Reading a nanobody interface with a DUF7344 protein

The starting design is a 126-residue nanobody that sits against loops and strands of its target, a DUF7344 domain-containing protein from Natrialbaceae, using all three binding loops (CDRs) and part of its framework.

Target sequence: MVVWSTVEALVAIVAAVDETVVHALHSAGALAHTARRRALSILLEREPVGRERLAALLAADEAVPHDDAERIELTLHHEHLPRLEAELFVEYDHRSGDVVLWKEPDAVRESLESV

Starting nanobody: QVQLVESGGGLVQAGGSLRLSCAASGNILSYNMWGWYRQTPGSQRELVATILNSERGYAGNTNYVDSVKGRFTISGDNAKNTVYLQMSSLKPEDTAVYYCNLKDFDRAVEKSYDYWGQGTQVTVSS

Computed backbone of the complex, before any changes:
């Protein structure tokens, strides 16, 4: 919460100058959460992956704070996947629950390495 | 072996329109995602638009990069294994080589298979 307020203030200042920099800050924000980074790492190895299965894989991931898969699935649906979709990392089919990469895998790897 | 053939590129004046087509030869799966990308010399290839053909729906989901929203429309004809990009209100900054991409999904093994066309030049003069 506090970190996001600081990022929003920085984005507002930079947006008065250059939209390219605004997009870079929003992309970095999309990768600020460990669950989102780990979700992209999973998708680099396999796609399509359903939301329920992705949540189960995240629940078992040592880098992700311990939580049950049902709560992770809700957070994926309501927050993480929409955030990744808005920054063009993934395409999320809400009807099937399937998630695929929208960006090229090499571009995703490059983004993950920069954070 | 799937091969993609793009067509419809060319020279057009600013404010004009072009329709790109991309047809797949060979057998493709019913769960797939088509994409249009573009590239200028010295830059990375940029994703422009996608359309997802889901096993569950009659209409594919589409996404666009912000710079083309409201001007470009991606659509598909599954009977012809063809995707289209309708480009309207073209600007000089839309000048690029446009590439068609198809990702075929094999859900059973959670693998995707990428295919790329050779590209078609779009040039928008002022």
């Amino acid at each position: 919460m506090v970190v996001w307020s600081t990022v929003e203030a920085l984005v507002a200042i930079v947006a008065a100058v250059d939209e390219t920099v605004v997009h870079a800050l929003h992309s970095a924000g999309a990768l600020a959460h460990t669950a989102r980074r780990r979700a992209l790492s999973i998708l680099l190895e396999r796609e399509p992956v359903g939301r329920e299965r992705l949540a189960a894989l995240l629940a078992a991931d040592e880098a992700v704070p311990h939580d049950d898969a049902e709560r992770i699935e809700l957070t994926l649906h309501h927050e993480h996947l929409p955030r990744l979709e808005a920054e063009l990392f993934v395409e999320y089919d809400h009807r099937s629950g399937d998630v695929v990469l929208w960006k090229e895998p090499d571009a995703v790897r490059e983004s993950l390495e920069s954070v | 072996q799937v091969q993609l053939v793009e067509s419809g590129g060319g020279l057009v004046q600013a404010g004009g329109s072009l329709r790109l087509s991309c047809a797949a030869s060979g057998n493709i799966l019913s769960y797939n995602m088509w994409g249009w990308y573009r590239q200028t010399p010295g830059s990375q290839r940029e994703l422009v638009a996608t359309i997802l053909n889901s096993e569950r729906g009659y209409a594919g989901n589409t996404n666009y990069v912000d710079s083309v929203k409201g001007r470009f429309t991606i659509s598909g004809d599954n009977a012809k294994n063809t995707v289209y990009l309708q480009m309207s209100s073209l600007k000089p900054e839309d000048t690029a080589v446009y590439y068609c991409n198809l990702k075929d999904f094999d859900r059973a093994v959670e693998k995707s298979y990428d295919y790329w066309g050779q590209g078609t030049q779009v040039t928008v003069s002022s």

Numbering is sequential along each chain, rather than by an antibody scheme. The binder's CDR3 runs beside target Glu47 and Pro48, while CDR1 reaches target Asp98 and Val100. Binder Met33, Leu47, Thr50 and Asn63 gather around target Trp102. Every structure and binding outcome here is computed, not measured.

1. CDR2 Gly57 makes no lasting contact with the target. Would adopting Gly57Asn improve the starting design? Prediction: No, a setback. Asn57 finds no steady partner either, the pose shifts, and binder Met33 leaves target Val100 and Trp102. This version of the loop may need glycine's flexibility.

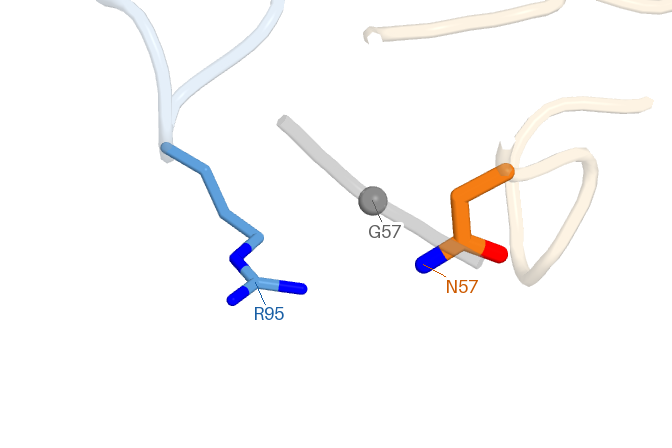
Gly57Asn near target Arg95, with the old residue gray, the new one orange and target residues blue. In every panel, a dashed line is a polar contact in that particular model; the text counts only contacts that most of the models share.

2. Binder Tyr31 touches target Pro48 and Asp98, Thr50 hydrogen-bonds to target Glu91 and Trp102, and Ser112 to target Glu47. Is Tyr31Asn + Thr50Asn + Ser112Ile an upgrade? Prediction: No, a large downgrade. No reliable pose emerges. Disrupted hydrogen bonds may contribute, but no single mutation can be blamed.

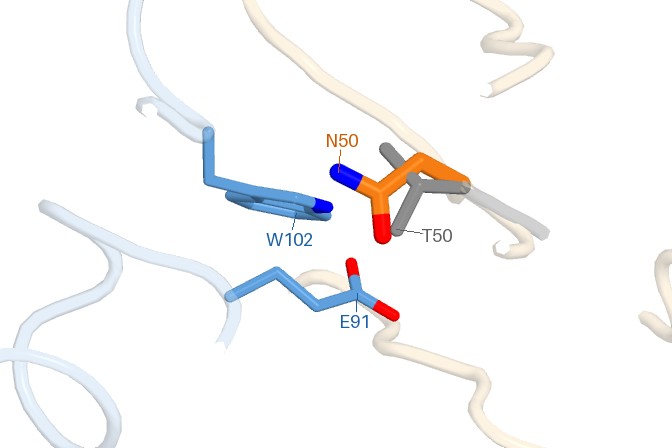
Thr50Asn overlaid on the earlier pose, with target Glu91 and Trp102.

3. Binder Met33 rests on target Val100 and Trp102, Arg56 touches target Ser96, and Lys103 bonds to target Glu47 and the Leu101 backbone. Is Met33Arg + Arg56Gly + Lys103Arg better, worse or the same for binding? Prediction: Better, and it becomes the working design. Arg33 forms a salt bridge with target Glu91 and a hydrogen bond to the target's Leu101 backbone. Arg103 keeps the bridge to target Glu47, while Gly56 has no steady partner. The new charge pair plausibly helps offset lost framework contacts, though its effect is not isolated.

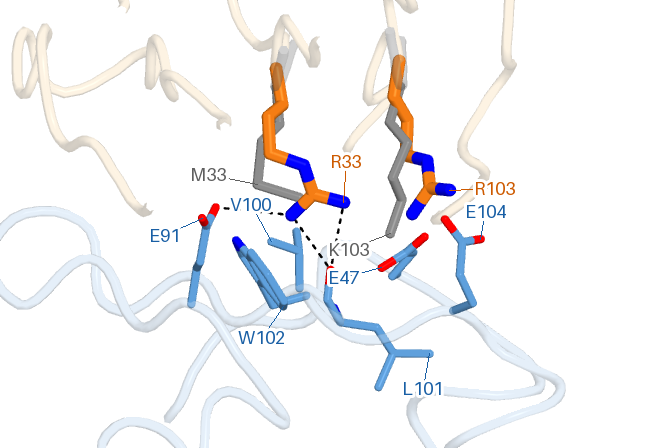
Met33Arg and Lys103Arg with target Glu47, Glu91, Leu101 and Trp102.

4. Binder Arg33 pairs with target Glu91, while the Lys111 backbone and Ser112 hydrogen-bond to target Glu47. What should we expect from Arg33Met + Lys111Trp + Ser112His? Prediction: Binding is likely much impaired. The binder cannot be placed with confidence. Removing a salt bridge while crowding CDR3 could account for this.

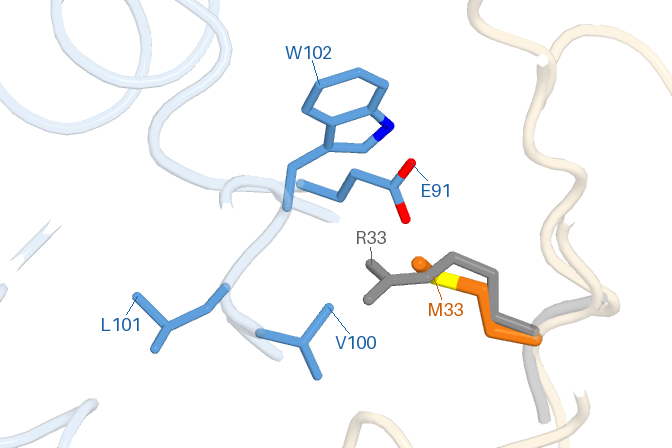
Arg33Met overlaid on the earlier pose, with target Glu91, Val100 and Trp102.

5. CDR3 Ser112 hydrogen-bonds to target Glu47. Would Ser112Glu strengthen the grip? Prediction: No, it weakens the modelled grip greatly. Glu112 still lies against target Glu47, so a hydrogen bond gives way to neighboring negative charges, which probably repel.

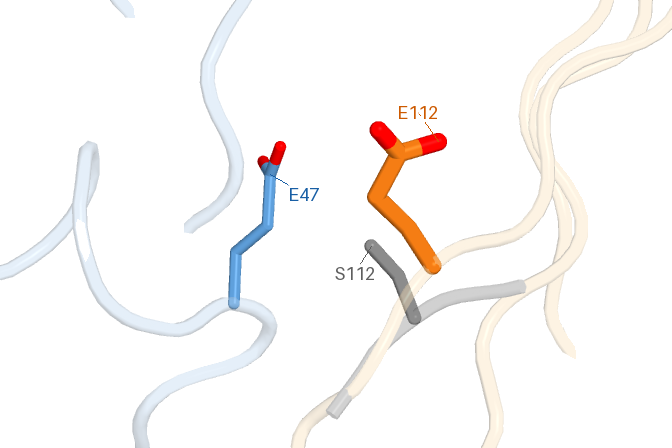
Ser112Glu beside target Glu47.

6. Binder Tyr31 leans on target Pro48 and Asp98, Arg33 bridges to target Glu91, and CDR3 Asp114 has no steady partner. Would switching to Tyr31Leu + Arg33Met + Asp114Asn improve the working design? Prediction: No, a major setback. There is no dependable pose to inspect. Arg33Met also appears in design 4, making it a suspect without proving the case.

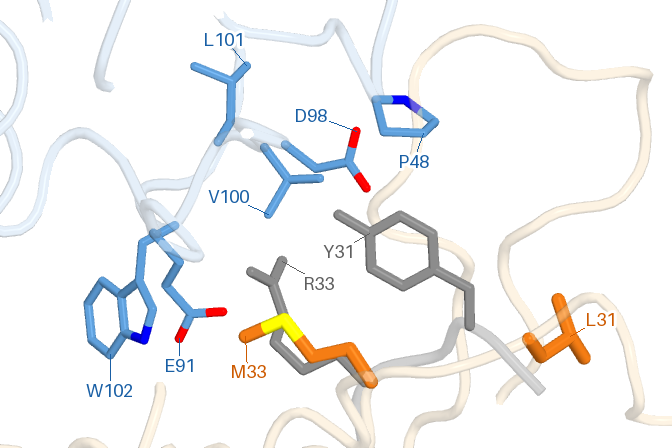
Arg33Met and Tyr31Leu overlaid on the earlier pose, with target Pro48, Glu91 and Asp98.

7. Binder Ser112 still supplies its hydrogen bond to target Glu47. Is Ser112Ala an upgrade? Prediction: No, a downgrade. Ala112 touches target Glu47 without that bond, and binder Arg33 loses its bridge to target Glu91. Alanine is serine minus the hydroxyl, so small size alone seems insufficient here.

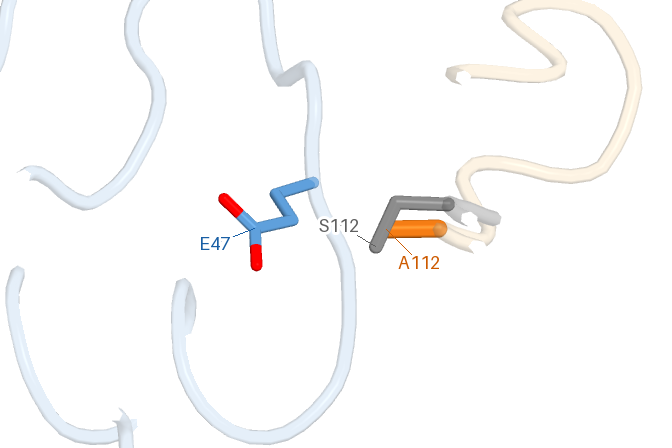
Ser112Ala beside target Glu47.

8. CDR2 Ser54 hydrogen-bonds to target Asp93, Tyr58 lies against target Arg95, and CDR3 Arg107 pairs with target Asp98. Is Ser54His + Tyr58Trp + Arg107Gln better, worse or the same? Prediction: Much worse. His54 only grazes the target, Trp58 makes no lasting contact, and Gln107 touches target Pro48 but loses the salt bridge. Releasing both target aspartates is a likely cost.

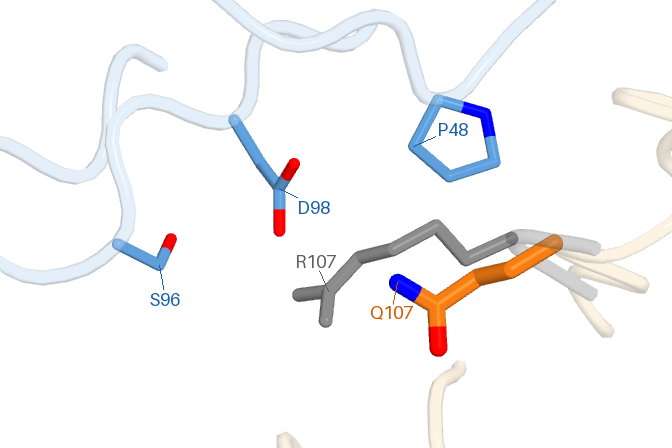
Arg107Gln with target Pro48, Ser96 and Asp98.

9. In CDR2, Glu55 and Gly57 lack steady contacts, while Tyr58 meets target Arg95. What is the expected outcome of Glu55Asp + Gly57Asn + Tyr58Met? Prediction: Likely improved binding, and all three mutations carry forward. Asn57 settles against target Arg95 with a backbone hydrogen bond, Met58 only brushes that arginine, and Asp55 stays free. Binder Tyr31 and Leu52 also reach target Asp93. Gly57Asn alone is a setback in design 1, so its effect apparently depends on its neighbors.

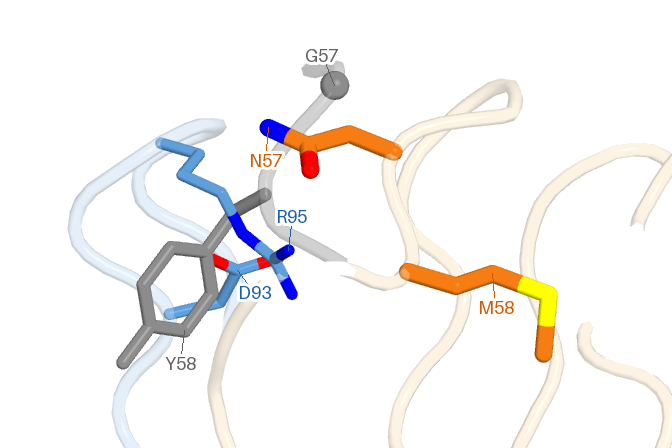
Gly57Asn and Tyr58Met with target Asp93 and Arg95.

10. CDR3 Ala108 has no regular target partner. Would Ala108Asp tighten the binder's hold? Prediction: No, computed binding stays roughly level, and the working design stands. Asp108 is likewise unengaged, which may explain the tolerance. Elsewhere, binder Arg33 gains contact with target Trp102 while Arg103 loses its bridge to target Glu47.

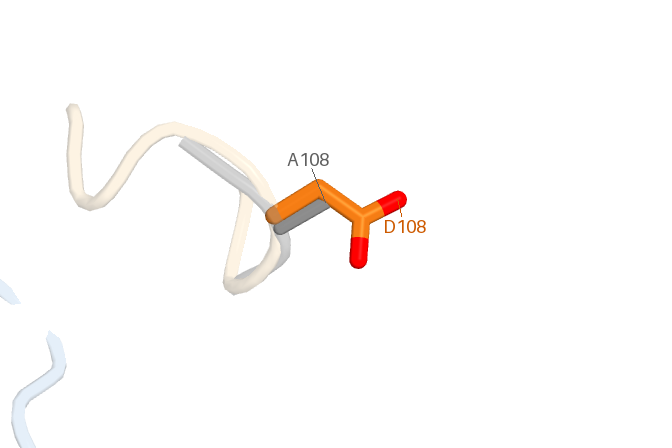
Ala108Asp, with no target residue close enough to draw.

11. Binder Tyr31 contacts target Pro48, Asp93 and Asp98, Thr50 hydrogen-bonds to target Trp102, and Arg103 pairs with target Glu47. Would moving to Tyr31Asn + Thr50Gly + Arg103Tyr improve matters? Prediction: No, a severe setback. The pose is uncertain, so lost packing and lost charge are only possible explanations.

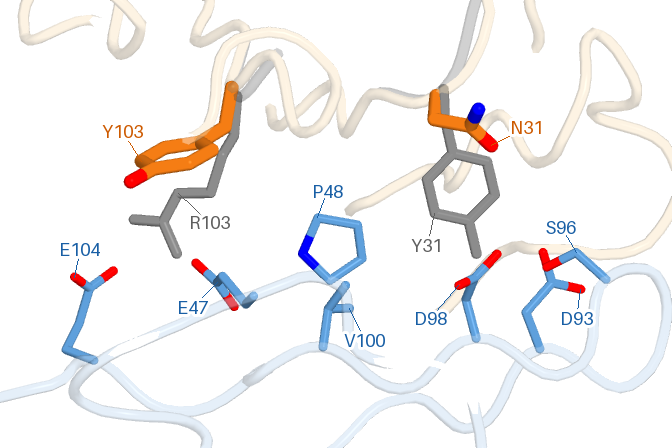
Tyr31Asn and Arg103Tyr overlaid on the earlier pose, with target Glu47, Pro48, Asp93 and Asp98.

12. In CDR3, Asp106 skims target Pro48, Arg107 bridges to target Asp98, and Glu110 to target Arg46 and Arg53. Is Asp106Glu + Arg107Tyr + Glu110Pro an upgrade? Prediction: No, a steep downgrade. No trustworthy complex results. Removing complementary charges probably hurts, and proline may also disturb the backbone pairing with target Glu47.

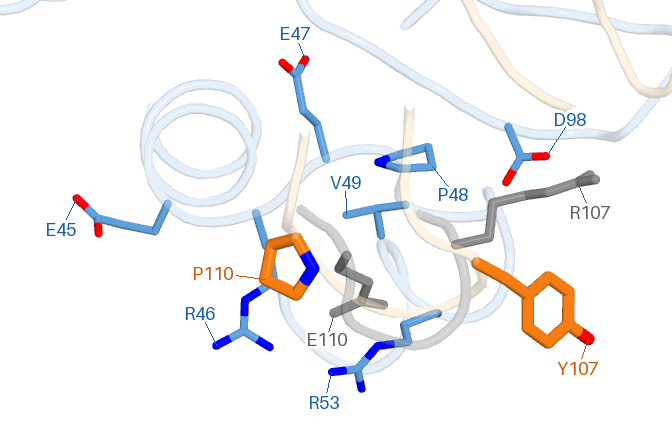
Glu110Pro and Arg107Tyr overlaid on the earlier pose, with target Arg46, Glu47, Arg53 and Asp98.

13. Binder Tyr31 hydrogen-bonds to target Asp93, while Arg103 and Ser112 hold target Glu47. Is Tyr31Arg + Arg103Gln + Ser112Arg better, worse or the same? Prediction: Far worse. Arg31 bridges to target Asp98 and Arg112 to target Glu47, but Gln103 disengages and binder Thr50 leaves target Trp102. New salt bridges apparently cannot repay the disruption around them.

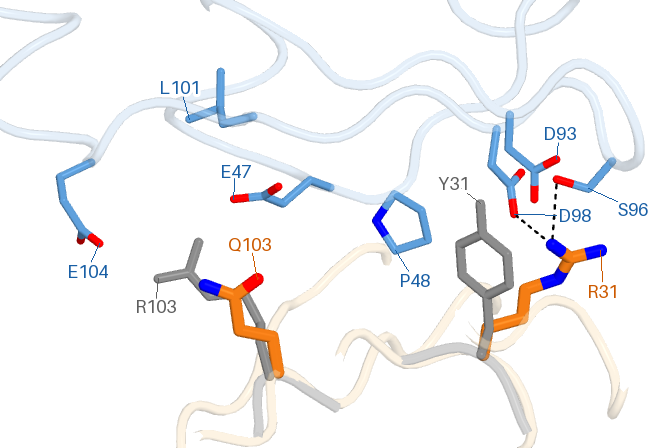
Tyr31Arg and Arg103Gln with target Glu47, Ser96 and Asp98.

14. CDR3 Arg103 forms a salt bridge with target Glu47. How should Arg103Tyr fare alone? Prediction: Binding is likely badly impaired. The binder finds no convincing placement. A bulky, neutral ring probably suits the space near target Glu47 and Glu104 less than a flexible, positive side chain does. This mutation could by itself explain design 11.

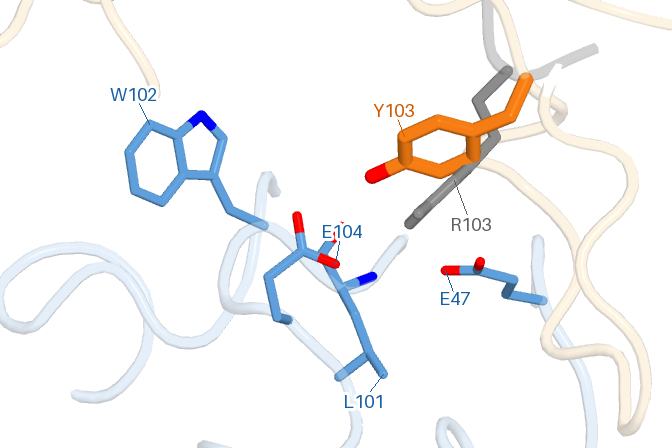
Arg103Tyr overlaid on the earlier pose, with target Glu47, Leu101, Trp102 and Glu104.

15. Binder Ser54 hydrogen-bonds to target Asp93, the Asn57 backbone to target Arg95, and Ser112 to target Glu47. Would Ser54Gly + Asn57Leu + Ser112Val strengthen the grip? Prediction: No, the expected grip is much weaker. Gly54 and Leu57 scarcely reach target Arg95, and Val112 holds target Glu47 only backbone to backbone. Losing these polar side chains plausibly loosens both loops.

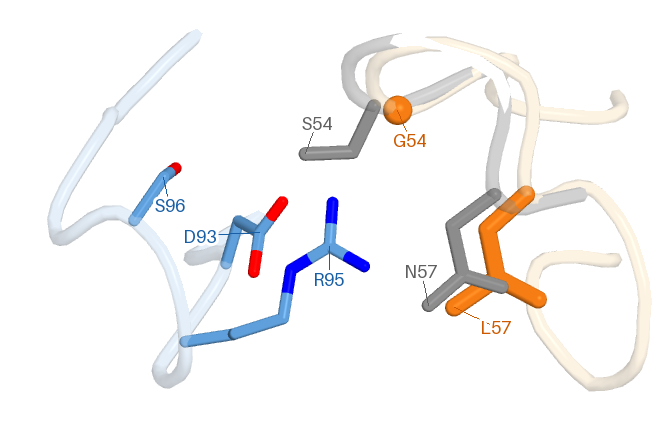
Ser54Gly and Asn57Leu with target Asp93, Arg95 and Ser96.

16. CDR1 Tyr31 rests on target Pro48, Asp93 and Asp98, hydrogen-bonding to target Asp93. Would taking Tyr31Leu alone improve the working design? Prediction: Yes, an improvement, and it is kept. Leu31 stays against target Pro48 and Asp98 without the hydrogen bond, while binder Leu52 trades target Asp93 for target Glu91. A smaller nonpolar side chain may fit better, suggesting that design 6 suffers from its other mutations or its different CDR2.

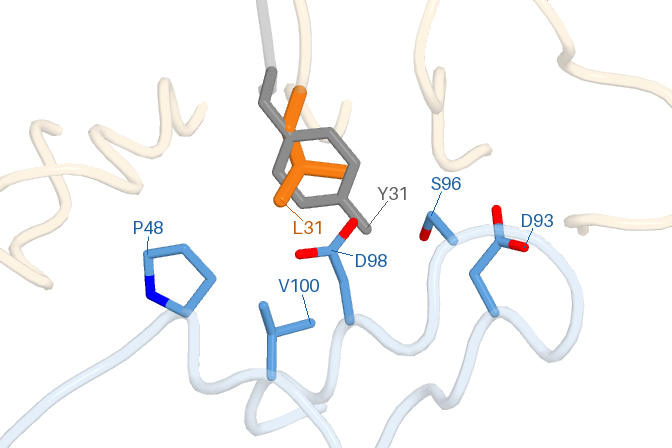
Tyr31Leu with target Pro48, Asp93 and Asp98.

17. Binder Arg33 pairs with target Glu91, Ser54 bonds to target Asp93, and Arg103 now only grazes target Glu47 and Glu104. Is Arg33Lys + Ser54Val + Arg103Leu an upgrade? Prediction: No, a large downgrade. Lys33 bonds to the target's Leu101 backbone but misses the salt bridge, and Val54 meets target Asp93 without a hydrogen bond. Leu103 has no steady partner, and binder Ser112 releases target Glu47. Leaving these acidic groups unpartnered probably contributes.

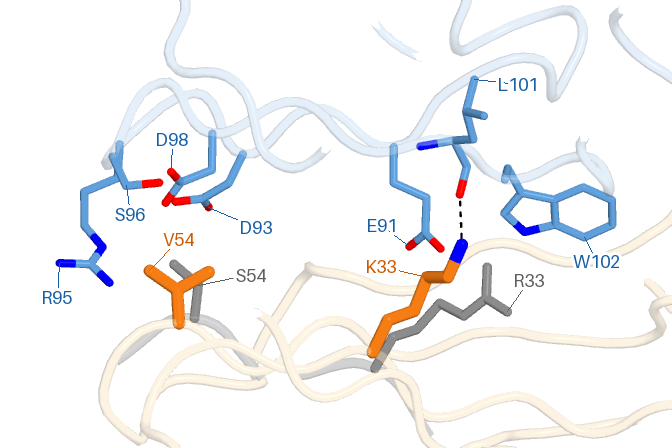
Arg33Lys and Ser54Val with target Glu91, Asp93 and Leu101.

The best overall is design 16, which has a confidently modelled interface and is predicted to bind far better than the start. It carries Tyr31Leu + Met33Arg + Glu55Asp + Arg56Gly + Gly57Asn + Tyr58Met + Lys103Arg.

Final nanobody: QVQLVESGGGLVQAGGSLRLSCAASGNILSLNRWGWYRQTPGSQRELVATILNSDGNMAGNTNYVDSVKGRFTISGDNAKNTVYLQMSSLKPEDTAVYYCNLRDFDRAVEKSYDYWGQGTQVTVSS

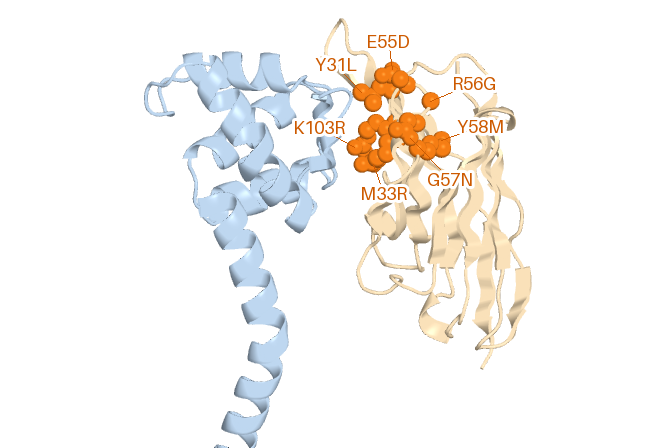
The final complex, with the target pale blue, the binder pale orange and side chains that differ from the start as orange spheres.

The predictions favor a binder that answers this largely acidic surface with well-placed charges and small hydrogen-bond donors. Binder Arg33 meets target Glu91, Arg107 meets target Asp98, and Glu110 complements the target's basic Arg46 and Arg53. Binder Ser54 bonds to target Asp93, and Ser112 to target Glu47, which also pairs with the backbone of binder positions 110 and 111. Single mutations support serine at 112 and arginine over tyrosine at 103, although Arg103 ends with little direct contact. The other pairings rest on modelled contacts and combined mutations.

For packing, the predictions favor binder Leu31 and Phe105 against target Pro48, binder Leu47, Thr50 and Asn63 around target Trp102, and, within the altered CDR2, Asn57 against target Arg95. They argue against a negative charge or a missing hydroxyl at binder position 112, a neutral replacement at 103, and new salt bridges that come at the expense of established contacts.